# Contacts between a nanobody and the CRISPR-associated protein Csm2

The target is Csm2, a type III-A CRISPR-associated protein from a candidate bacterial phylum; the sequence used may be a single domain.

Target sequence: MITKIGFNAVEVQNAAAEYEKVELPKEYRELMDGISRIMSPFVDMSDMAIRGFIFRAIIEWQKRKNKKVAIVLDLSPQERQQMMKQGLDILQEMLAKILKTPSDKQKLQKAVDMAYSAYLHKLMPKKS

Starting nanobody sequence: QVQLVESGGGLVQAGGSLRLSCAVSGRTSSVESMGWFRQAPGKEREFVAGIILSFDVYYVADSAKGRFTISRDNAKNSVYLQMDSLKPEDTALYYCAASDRFLFSGRSDPDKYDYWGQGTQVTVSS

The predicted pose of the binder on its target:
């Protein structure tokens, strides 16, 4: 029996509403859906809200890399893996700020680490 | 309602420059994406450049890459198209368009834009 991590309800609703307006290329949408499915068991928010926060984290990652290129098509396999590692770290930062229970920060970190491990195992291209 | 007014068009010699402006008024907070399109006589509207305002993400069509730059002025609720190294093929009626969606895809599809300006003519003589 696993209790999902709780977050500020207004912030969760805002992220979901923002993502409803987002038009992404198919490849990025599929990536967002995959990450959302991995995160869903750990967090008390809708899939739309999860995708909203993941989207914000990716955009913040691009800003930190001083990239003004669209999200699509410029990432090598190595850059995509870096984006996922660093993007999930940014996601953890963003979600930690809106925790209902601040002491859940360690549970959130474990959930993000598990999501990254599952991504490497299941979402990376097979045969290297 | 959102109103868009283009300005800055005119006649210029090949190799010259122009800067187009698009002033946005009305419910400006509902505008998430903007684009510049152009239409030459007998042709369909063609995407030139676009911007996703709150994220400062921008795109330029291949035909304009390296020559045109899109930018914004937050204080004036305005978007600009700087056009350099103009060619006669750039002669067209230029339109500003706006959408309430974040168009990371579909930005070149005119049907994704809900609001349009009346256009400003750009004529490039050889």
């Amino acid at each position: 029996m696993i209790t999902k991590i709780g977050f500020n309800a207004v912030e969760v609703q805002n992220a979901a509403a923002e993502y409803e307006k987002v038009e992404l290329p198919k490849e990025y949408r599929e990536l967002m859906d995959g990450i959302s499915r991995i995160m869903s068991p750990f967090v008390d928010m809708s899939d739309m809200a999860i995708r909203g926060f993941i989207f914000r984290a990716i955009i913040e990652w691009q800003k930190r890399k001083n990239k003004k290129v669209a999200i699509v098509l410029d990432l090598s396999p190595q850059e995509r893996q870096q984006m996922m590692k660093q993007g999930l770290d940014i996601l953890q930062e963003m979600l930690a700020k809106i925790l209902k229970t601040p002491s859940d920060k360690q549970k959130l970190q474990k959930a993000v680490d598990m999501a990254y491990s599952a991504y490497l195992h299941k979402l990376m291209p097979k045969k290297s | 309602q959102v109103q868009l007014v283009e300005s800055g068009g005119g006649l210029v010699q090949a190799g010259g420059s122009l800067r187009l402006s698009c002033a946005v008024s009305g419910r400006t907070s509902s505008v998430e994406s903007m684009g510049w399109f152009r239409q030459a006589p007998g042709k369909e509207r063609e995407f030139v450049a676009g911007i996703i305002l709150s994220f400062d993400v921008y795109y330029v069509a291949d035909s304009a890459k390296g020559r045109f730059t899109i930018s914004r002025d937050n204080a004036k609720n305005s978007v600009y198209l700087q056009m350099d190294s103009l060619k006669p093929e750039d002669t067209a009626l230029y339109y500003c368009a706006a959408s309430d969606r974040f168009l990371f895809s579909g930005r070149s599809d005119p049907d994704k834009y809900d609001y349009w300006g009346q256009g400003t003519q750009v004529t490039v003589s050889s």

Every structure and binding effect described here came from computation; none was measured at the bench. Residues are numbered sequentially along each chain.

## CDR1 and CDR3 around target Lys21 and Glu23

The first variant carried Glu32→Asp in CDR1. Glu32 formed a salt bridge with the target's Lys21. The binder bearing this swap was predicted to engage the target far less tightly than the working design, here still the starting nanobody, which was kept. The variant could not be placed reliably on the target, so its contacts cannot be read. Aspartate keeps the negative charge but is shorter, and may reach Lys21 less well.

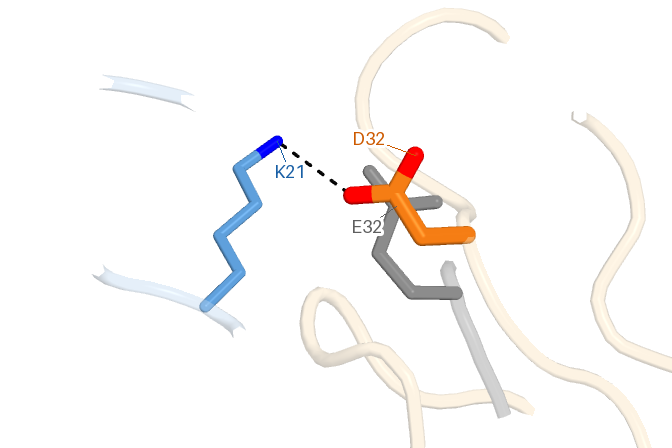
Glu32→Asp beside target Lys21, with the old side chain in gray, the new one in orange and the target in blue. These views use one predicted model apiece and draw its polar contacts as dashes; only those that persist from model to model count as bonds in the text.

The next swap was Lys112→Leu, in CDR3, where the lysine made a salt bridge with the target's Glu23. Introduced into the working design, it was modelled to impair binding severely, and it was not carried forward. Again no dependable placement emerged. Leucine has no charge to offer Glu23, which probably contributed.

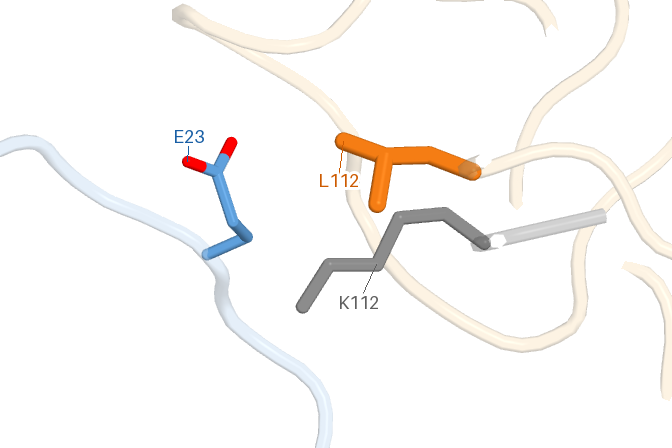
Lys112→Leu beside target Glu23.

Leu103→Phe changed a CDR3 side chain that rested against the same target residue, Glu23. Following this swap, the binder was expected to bind the target much less tightly, and the working design stood. The new contacts could not be resolved with any confidence; the greater bulk of phenylalanine may have been hard to fit here.

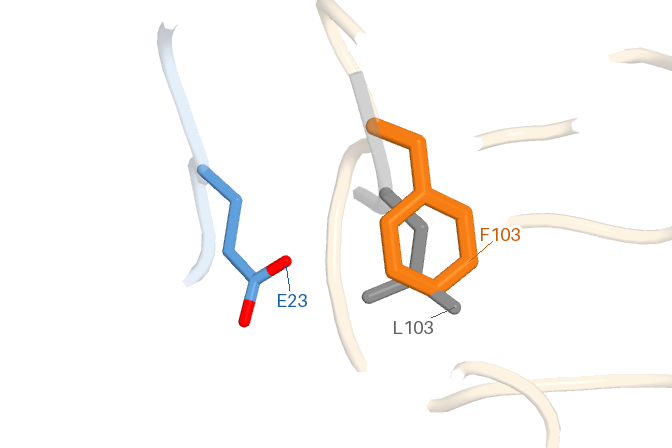
Leu103→Phe beside target Glu23.

Asp100→Arg/Phe102→Arg altered two CDR3 positions together. Asp100 only grazed the target's Lys21, while Phe102 lay against target Glu18, Lys21 and Val22, and its backbone hydrogen-bonded with Lys21 and Glu23. The interface was predicted to be far less stable, so neither swap was retained. The model gave no trustworthy position for either arginine. Adding positive charge near Lys21 may have been unfavorable, but the two effects cannot be separated.

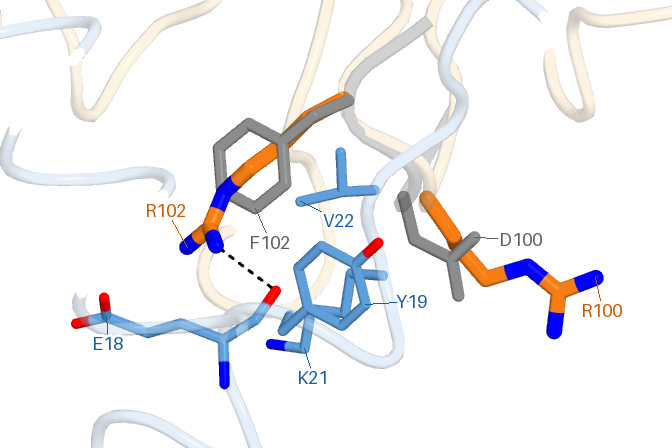
Asp100→Arg/Phe102→Arg near target Glu18, Tyr19, Lys21 and Val22.

Asp114→Leu lay further along CDR3, at a residue with no lasting contact with the target. The predicted effect on target engagement was an improvement, and this variant became the working design. Leu114 made no steady contact either, so the interface does not explain the gain.

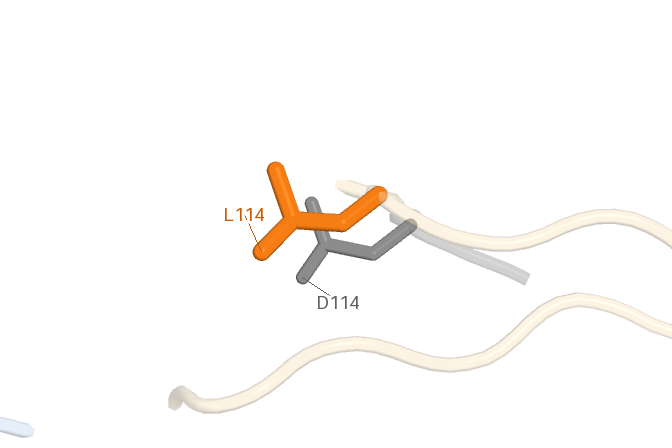
Asp114→Leu, with no target residue close enough to be drawn.

## CDR2 beside target Glu18, Phe55 and Ile59

Phe55→Leu replaced a CDR2 aromatic ring that packed against Glu18, Phe55 and Ile59 of the target. Per the model, the swap probably impaired recognition of the target, and by a wide margin; the working design was unchanged. No reliable arrangement was found for the variant. Leucine is greasy but lacks an aromatic ring, which may matter beside the target's own Phe55.

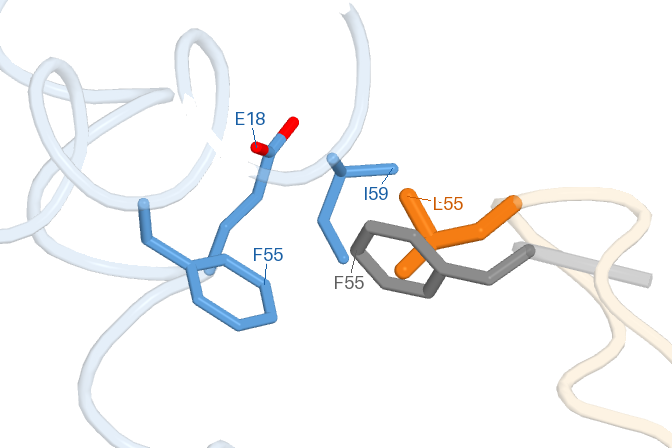
Phe55→Leu near target Glu18, Phe55 and Ile59.

Ser54→Lys/Phe55→Tyr was a paired swap at the same place. Ser54 had no steady contact with the target, and the binder's Phe55 packed as before. The binder bearing both swaps was predicted to engage the target more tightly than the working design, and it took over that role. Lys54 formed a salt bridge with target Glu18, while Tyr55 hydrogen-bonded to Glu18 and still packed on the target's Phe55. Nearby, the binder's Val57 came to rest on target Ala70 as Tyr59 left it. Both new side chains suit an acidic neighbor, though their shares of the gain remain unknown.

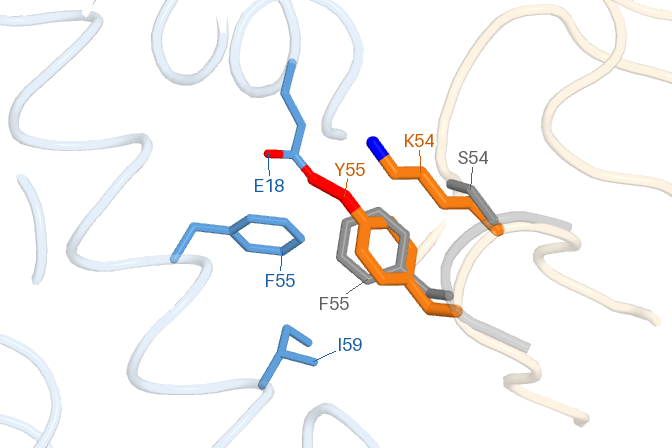
Ser54→Lys/Phe55→Tyr near target Glu18, Phe55 and Ile59.

## CDR3 along target Glu18 to Pro25

Phe102→Asp returned to CDR3. In the working design, Phe102 packed on target Lys21 and Val22, with backbone hydrogen bonds to Lys21 and Glu23. Swapped in, aspartate was modelled to leave binding about the same, and the working design was kept. The backbone bonds survived, as did contact with Val22, but packing on Lys21 was lost. Elsewhere, Val57 left Ala70 and Ser105 lost a side-chain hydrogen bond to the backbone of Leu24. The preserved backbone bonds may have offset these losses.

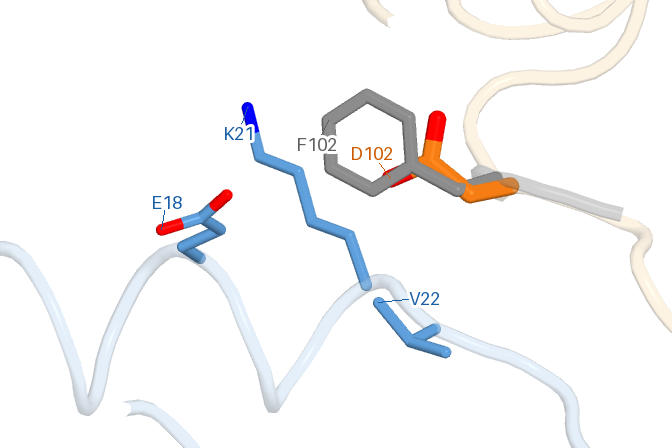
Phe102→Asp near target Glu18, Lys21 and Val22.

Arg101→Gln affected a residue with several roles: its side chain hydrogen-bonded to the backbone of target Glu20, packed on Lys21 and Glu23, and formed a salt bridge with Glu23. Following this swap, the binder was expected to bind the target less tightly, so arginine was retained. Gln101 kept only marginal contact with Lys21 and Glu23. Losing the positive charge opposite Glu23 is a likely cause.

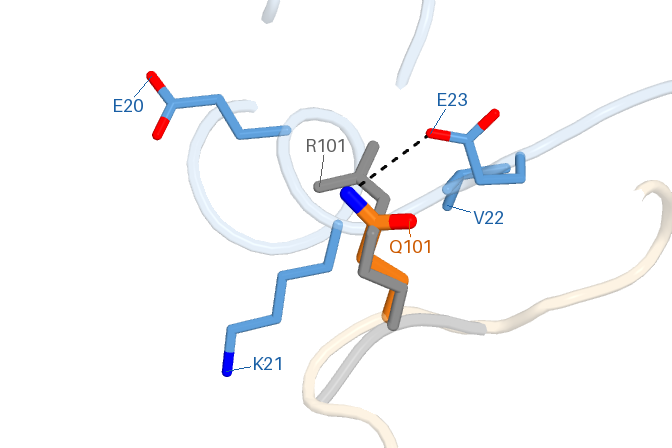
Arg101→Gln near target Glu20, Lys21, Val22 and Glu23.

Phe102→Arg/Phe104→Val changed two phenylalanines. Phe102 made the contacts just described; Phe104 packed on target Val22, Leu24, Phe55, Ile59 and Ile71, with a backbone hydrogen bond to Glu23. The interface was predicted to be less stable, and the pair was set aside. Arg102 gained a side-chain hydrogen bond to the backbone of Glu18 but sat close to the like-charged Lys21. Val104 kept its backbone bond and reached Leu73, yet lost Val22 and Ile59. The charge clash and the smaller side chain may each have contributed; this variant cannot divide the blame.

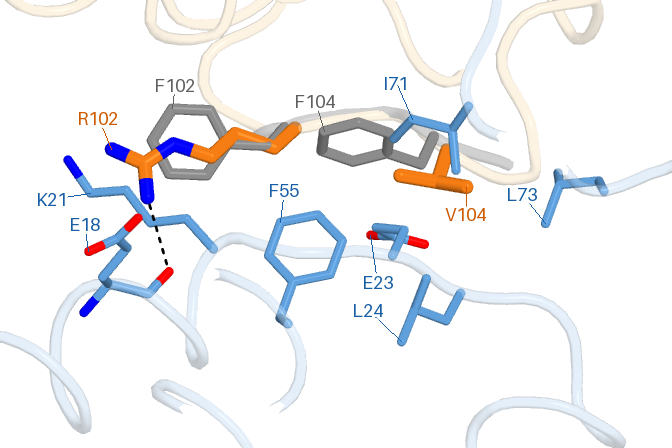
Phe102→Arg/Phe104→Val near target Glu18, Lys21, Glu23, Leu24, Phe55, Ile71 and Leu73.

Phe102→Met was tried alone, in place of the phenylalanine that packed on Lys21 and Val22. The predicted effect on target engagement was an improvement, and methionine was carried forward. Met102 packed on target Glu18 and Val22 and kept both backbone hydrogen bonds, although Ser105 lost its side-chain bond to the backbone of Leu24. A slim, uncharged, flexible side chain may suit this mixed surface.

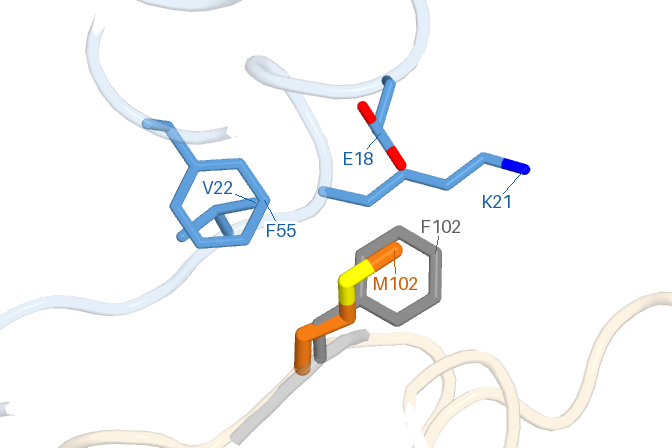
Phe102→Met near target Glu18, Lys21, Val22 and Phe55.

Tyr58→Ile/Ser105→Glu joined a CDR2 swap to a CDR3 swap. Tyr58 just brushed target Val69; Ser105 packed on Leu24 and Pro25 and made a backbone hydrogen bond with Glu23. Per the model, the pair probably left recognition of the target essentially intact, and the working design stayed in place. Ile58 made no steady contact, whereas Glu105 preserved all of serine's contacts, which is consistent with so little change.

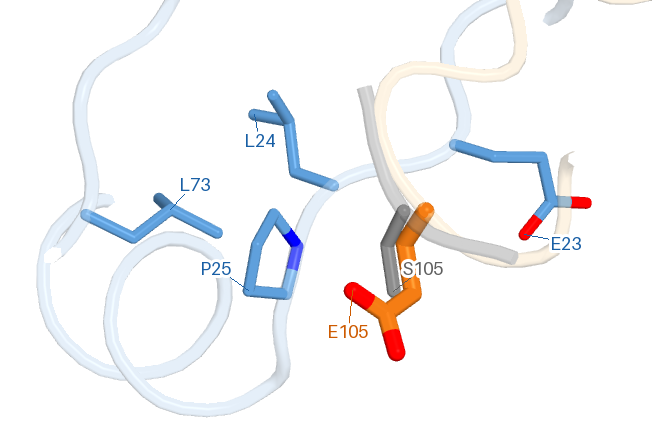
Ser105→Glu, from the variant that also carried Tyr58→Ile, near target Glu23, Leu24, Pro25 and Leu73.

Met102→Arg tested arginine by itself, replacing the methionine that packed on Glu18 and Val22. The binder bearing this swap was predicted to engage the target far less tightly than the working design, so Met102 remained. Arg102 formed a salt bridge with target Glu18 and kept the backbone bonds, but it also lay near Lys21. Repulsion between the two positive charges may have outweighed the new attraction.

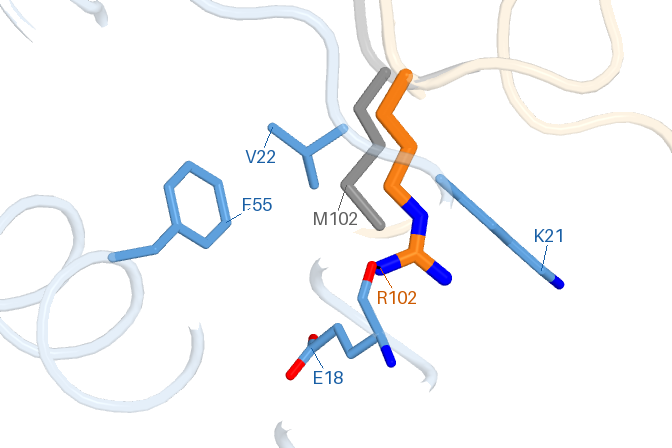
Met102→Arg near target Glu18, Lys21, Val22 and Phe55.

## CDR2 from target Glu18 to Val69

Tyr58→Gln changed the residue at the margin of target Val69. Introduced into the working design, it was modelled to leave binding about the same, and tyrosine was kept. Gln58 had no steady contact with the target; so little had been there before that little was probably lost.

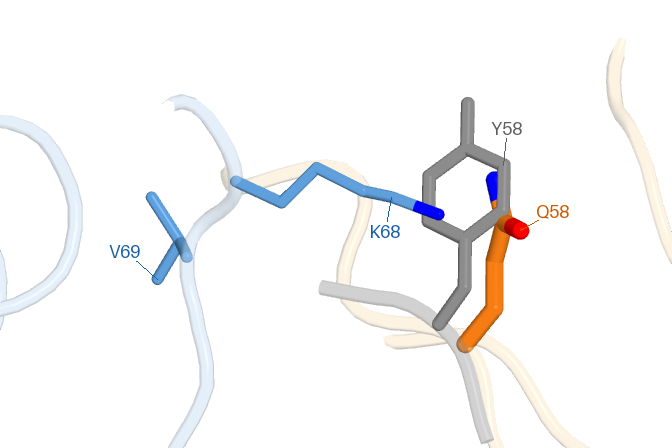
Tyr58→Gln near target Lys68 and Val69.

Tyr55→Gly removed a side chain that hydrogen-bonded to target Glu18 and packed on Phe55 and Ile59. Following this swap, the binder was expected to bind much less tightly, and Tyr55 was retained. Gly55 merely skirted Ile59 and Lys63. Tyr58 gained packing on Lys68, and Met102 on the target's Phe55, but these evidently did not make up for the missing ring and hydroxyl.

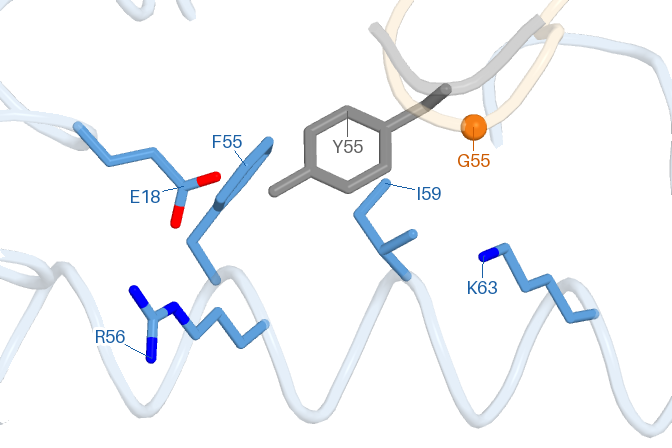
Tyr55→Gly near target Glu18, Phe55, Arg56, Ile59 and Lys63.

Tyr55→Ser/Tyr59→Leu shortened the same side chain and also changed Tyr59, which had slight contact with target Ile71. The interface was predicted to be far less stable, and neither swap was adopted. Ser55 packed only on Ile59, Leu59 had no steady contact, and Lys54 lost its salt bridge with Glu18. Met102 did gain packing on target Phe55. Serine is probably too small to replace tyrosine, though the contribution of Tyr59→Leu is unresolved.

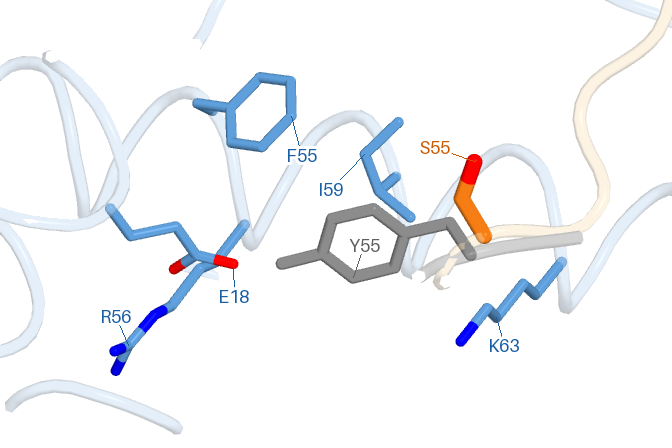
Tyr55→Ser, from the variant that also carried Tyr59→Leu, near target Glu18, Phe55, Arg56, Ile59 and Lys63.

Tyr55→Met/Tyr58→Phe put a larger, greasy side chain at position 55 and altered Tyr58, still marginal to Val69. The predicted effect on target engagement was a large reduction, and the working design was unchanged. Met55 packed on target Phe55 and Ile59, and Met102 also reached Phe55, but the hydrogen bond and the Lys54 salt bridge to Glu18 were both gone. Phe58 only skimmed Val69 and Ala70. Packing without polar contact to Glu18 was apparently insufficient.

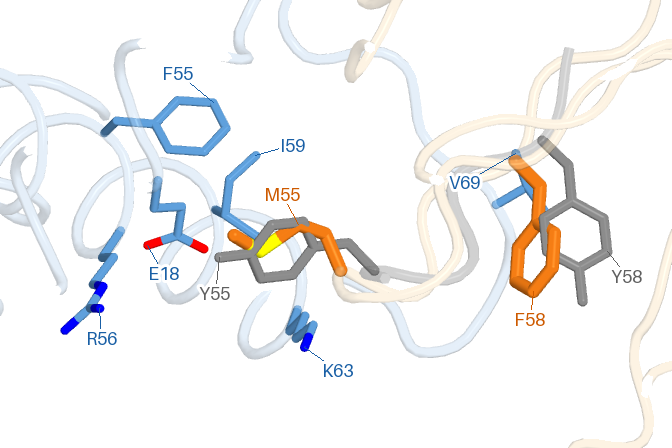
Tyr55→Met/Tyr58→Phe near target Glu18, Phe55, Arg56, Ile59, Lys63 and Val69.

## CDR3 at target Leu24 and Pro25

Ser105→Phe enlarged the residue that packed on target Leu24 and Pro25 and held a backbone hydrogen bond with Glu23. Per the model, it probably impaired recognition of the target severely, so serine was kept. Phe105 added packing on Tyr28 and Ala70, and Lys54 packed on Glu18, but the backbone bond to Glu23 disappeared. The bulky ring may have displaced the loop from that bond.

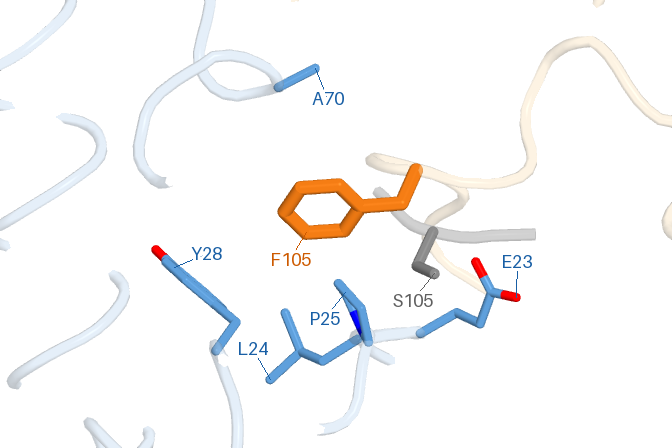
Ser105→Phe near target Glu23, Leu24, Pro25, Tyr28 and Ala70.

The best design overall was therefore the Phe102→Met variant, which also carried Ser54→Lys, Phe55→Tyr and Asp114→Leu. It was predicted to bind far more tightly than the starting nanobody.

Final nanobody sequence: QVQLVESGGGLVQAGGSLRLSCAVSGRTSSVESMGWFRQAPGKEREFVAGIILKYDVYYVADSAKGRFTISRDNAKNSVYLQMDSLKPEDTALYYCAASDRMLFSGRSDPDKYLYWGQGTQVTVSS

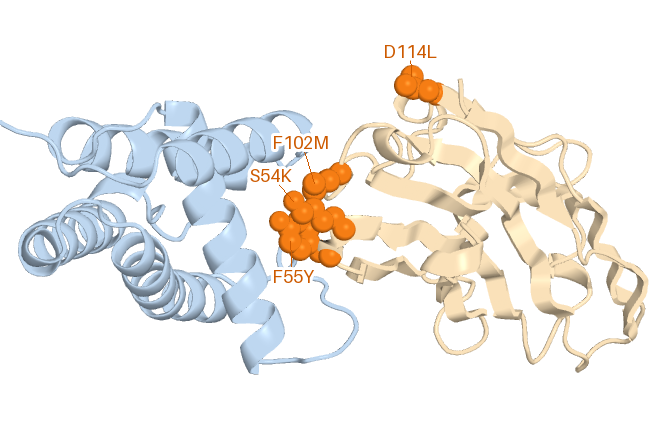
The whole final complex, with the target in pale blue, the binder in pale orange and the side chains that differ from the start as orange spheres.

## What this target wants from a binder

The predictions favor a CDR3 that runs along target Glu18 to Pro25, holding backbone hydrogen bonds with Lys21 and Glu23. Arg101 and Lys112 should stay positive opposite Glu23, and Glu32 should keep its full length and charge opposite Lys21. At position 102, methionine was best and arginine should be avoided near Lys21. Leu103 is best left alone, since phenylalanine fared badly. Phe104 fills a greasy pocket, but its need for bulk was tested only alongside another swap. Position 105 tolerated glutamate in a paired variant but not phenylalanine.

In CDR2, position 55 wants an aromatic ring, preferably tyrosine, which can also hydrogen-bond to Glu18; leucine, glycine, serine and methionine all fared much worse, the last two in paired variants. Lys54 offers Glu18 a matching charge, though its own benefit was never isolated. Position 58 appears permissive. Leucine at 114 is favored for reasons the contacts do not reveal.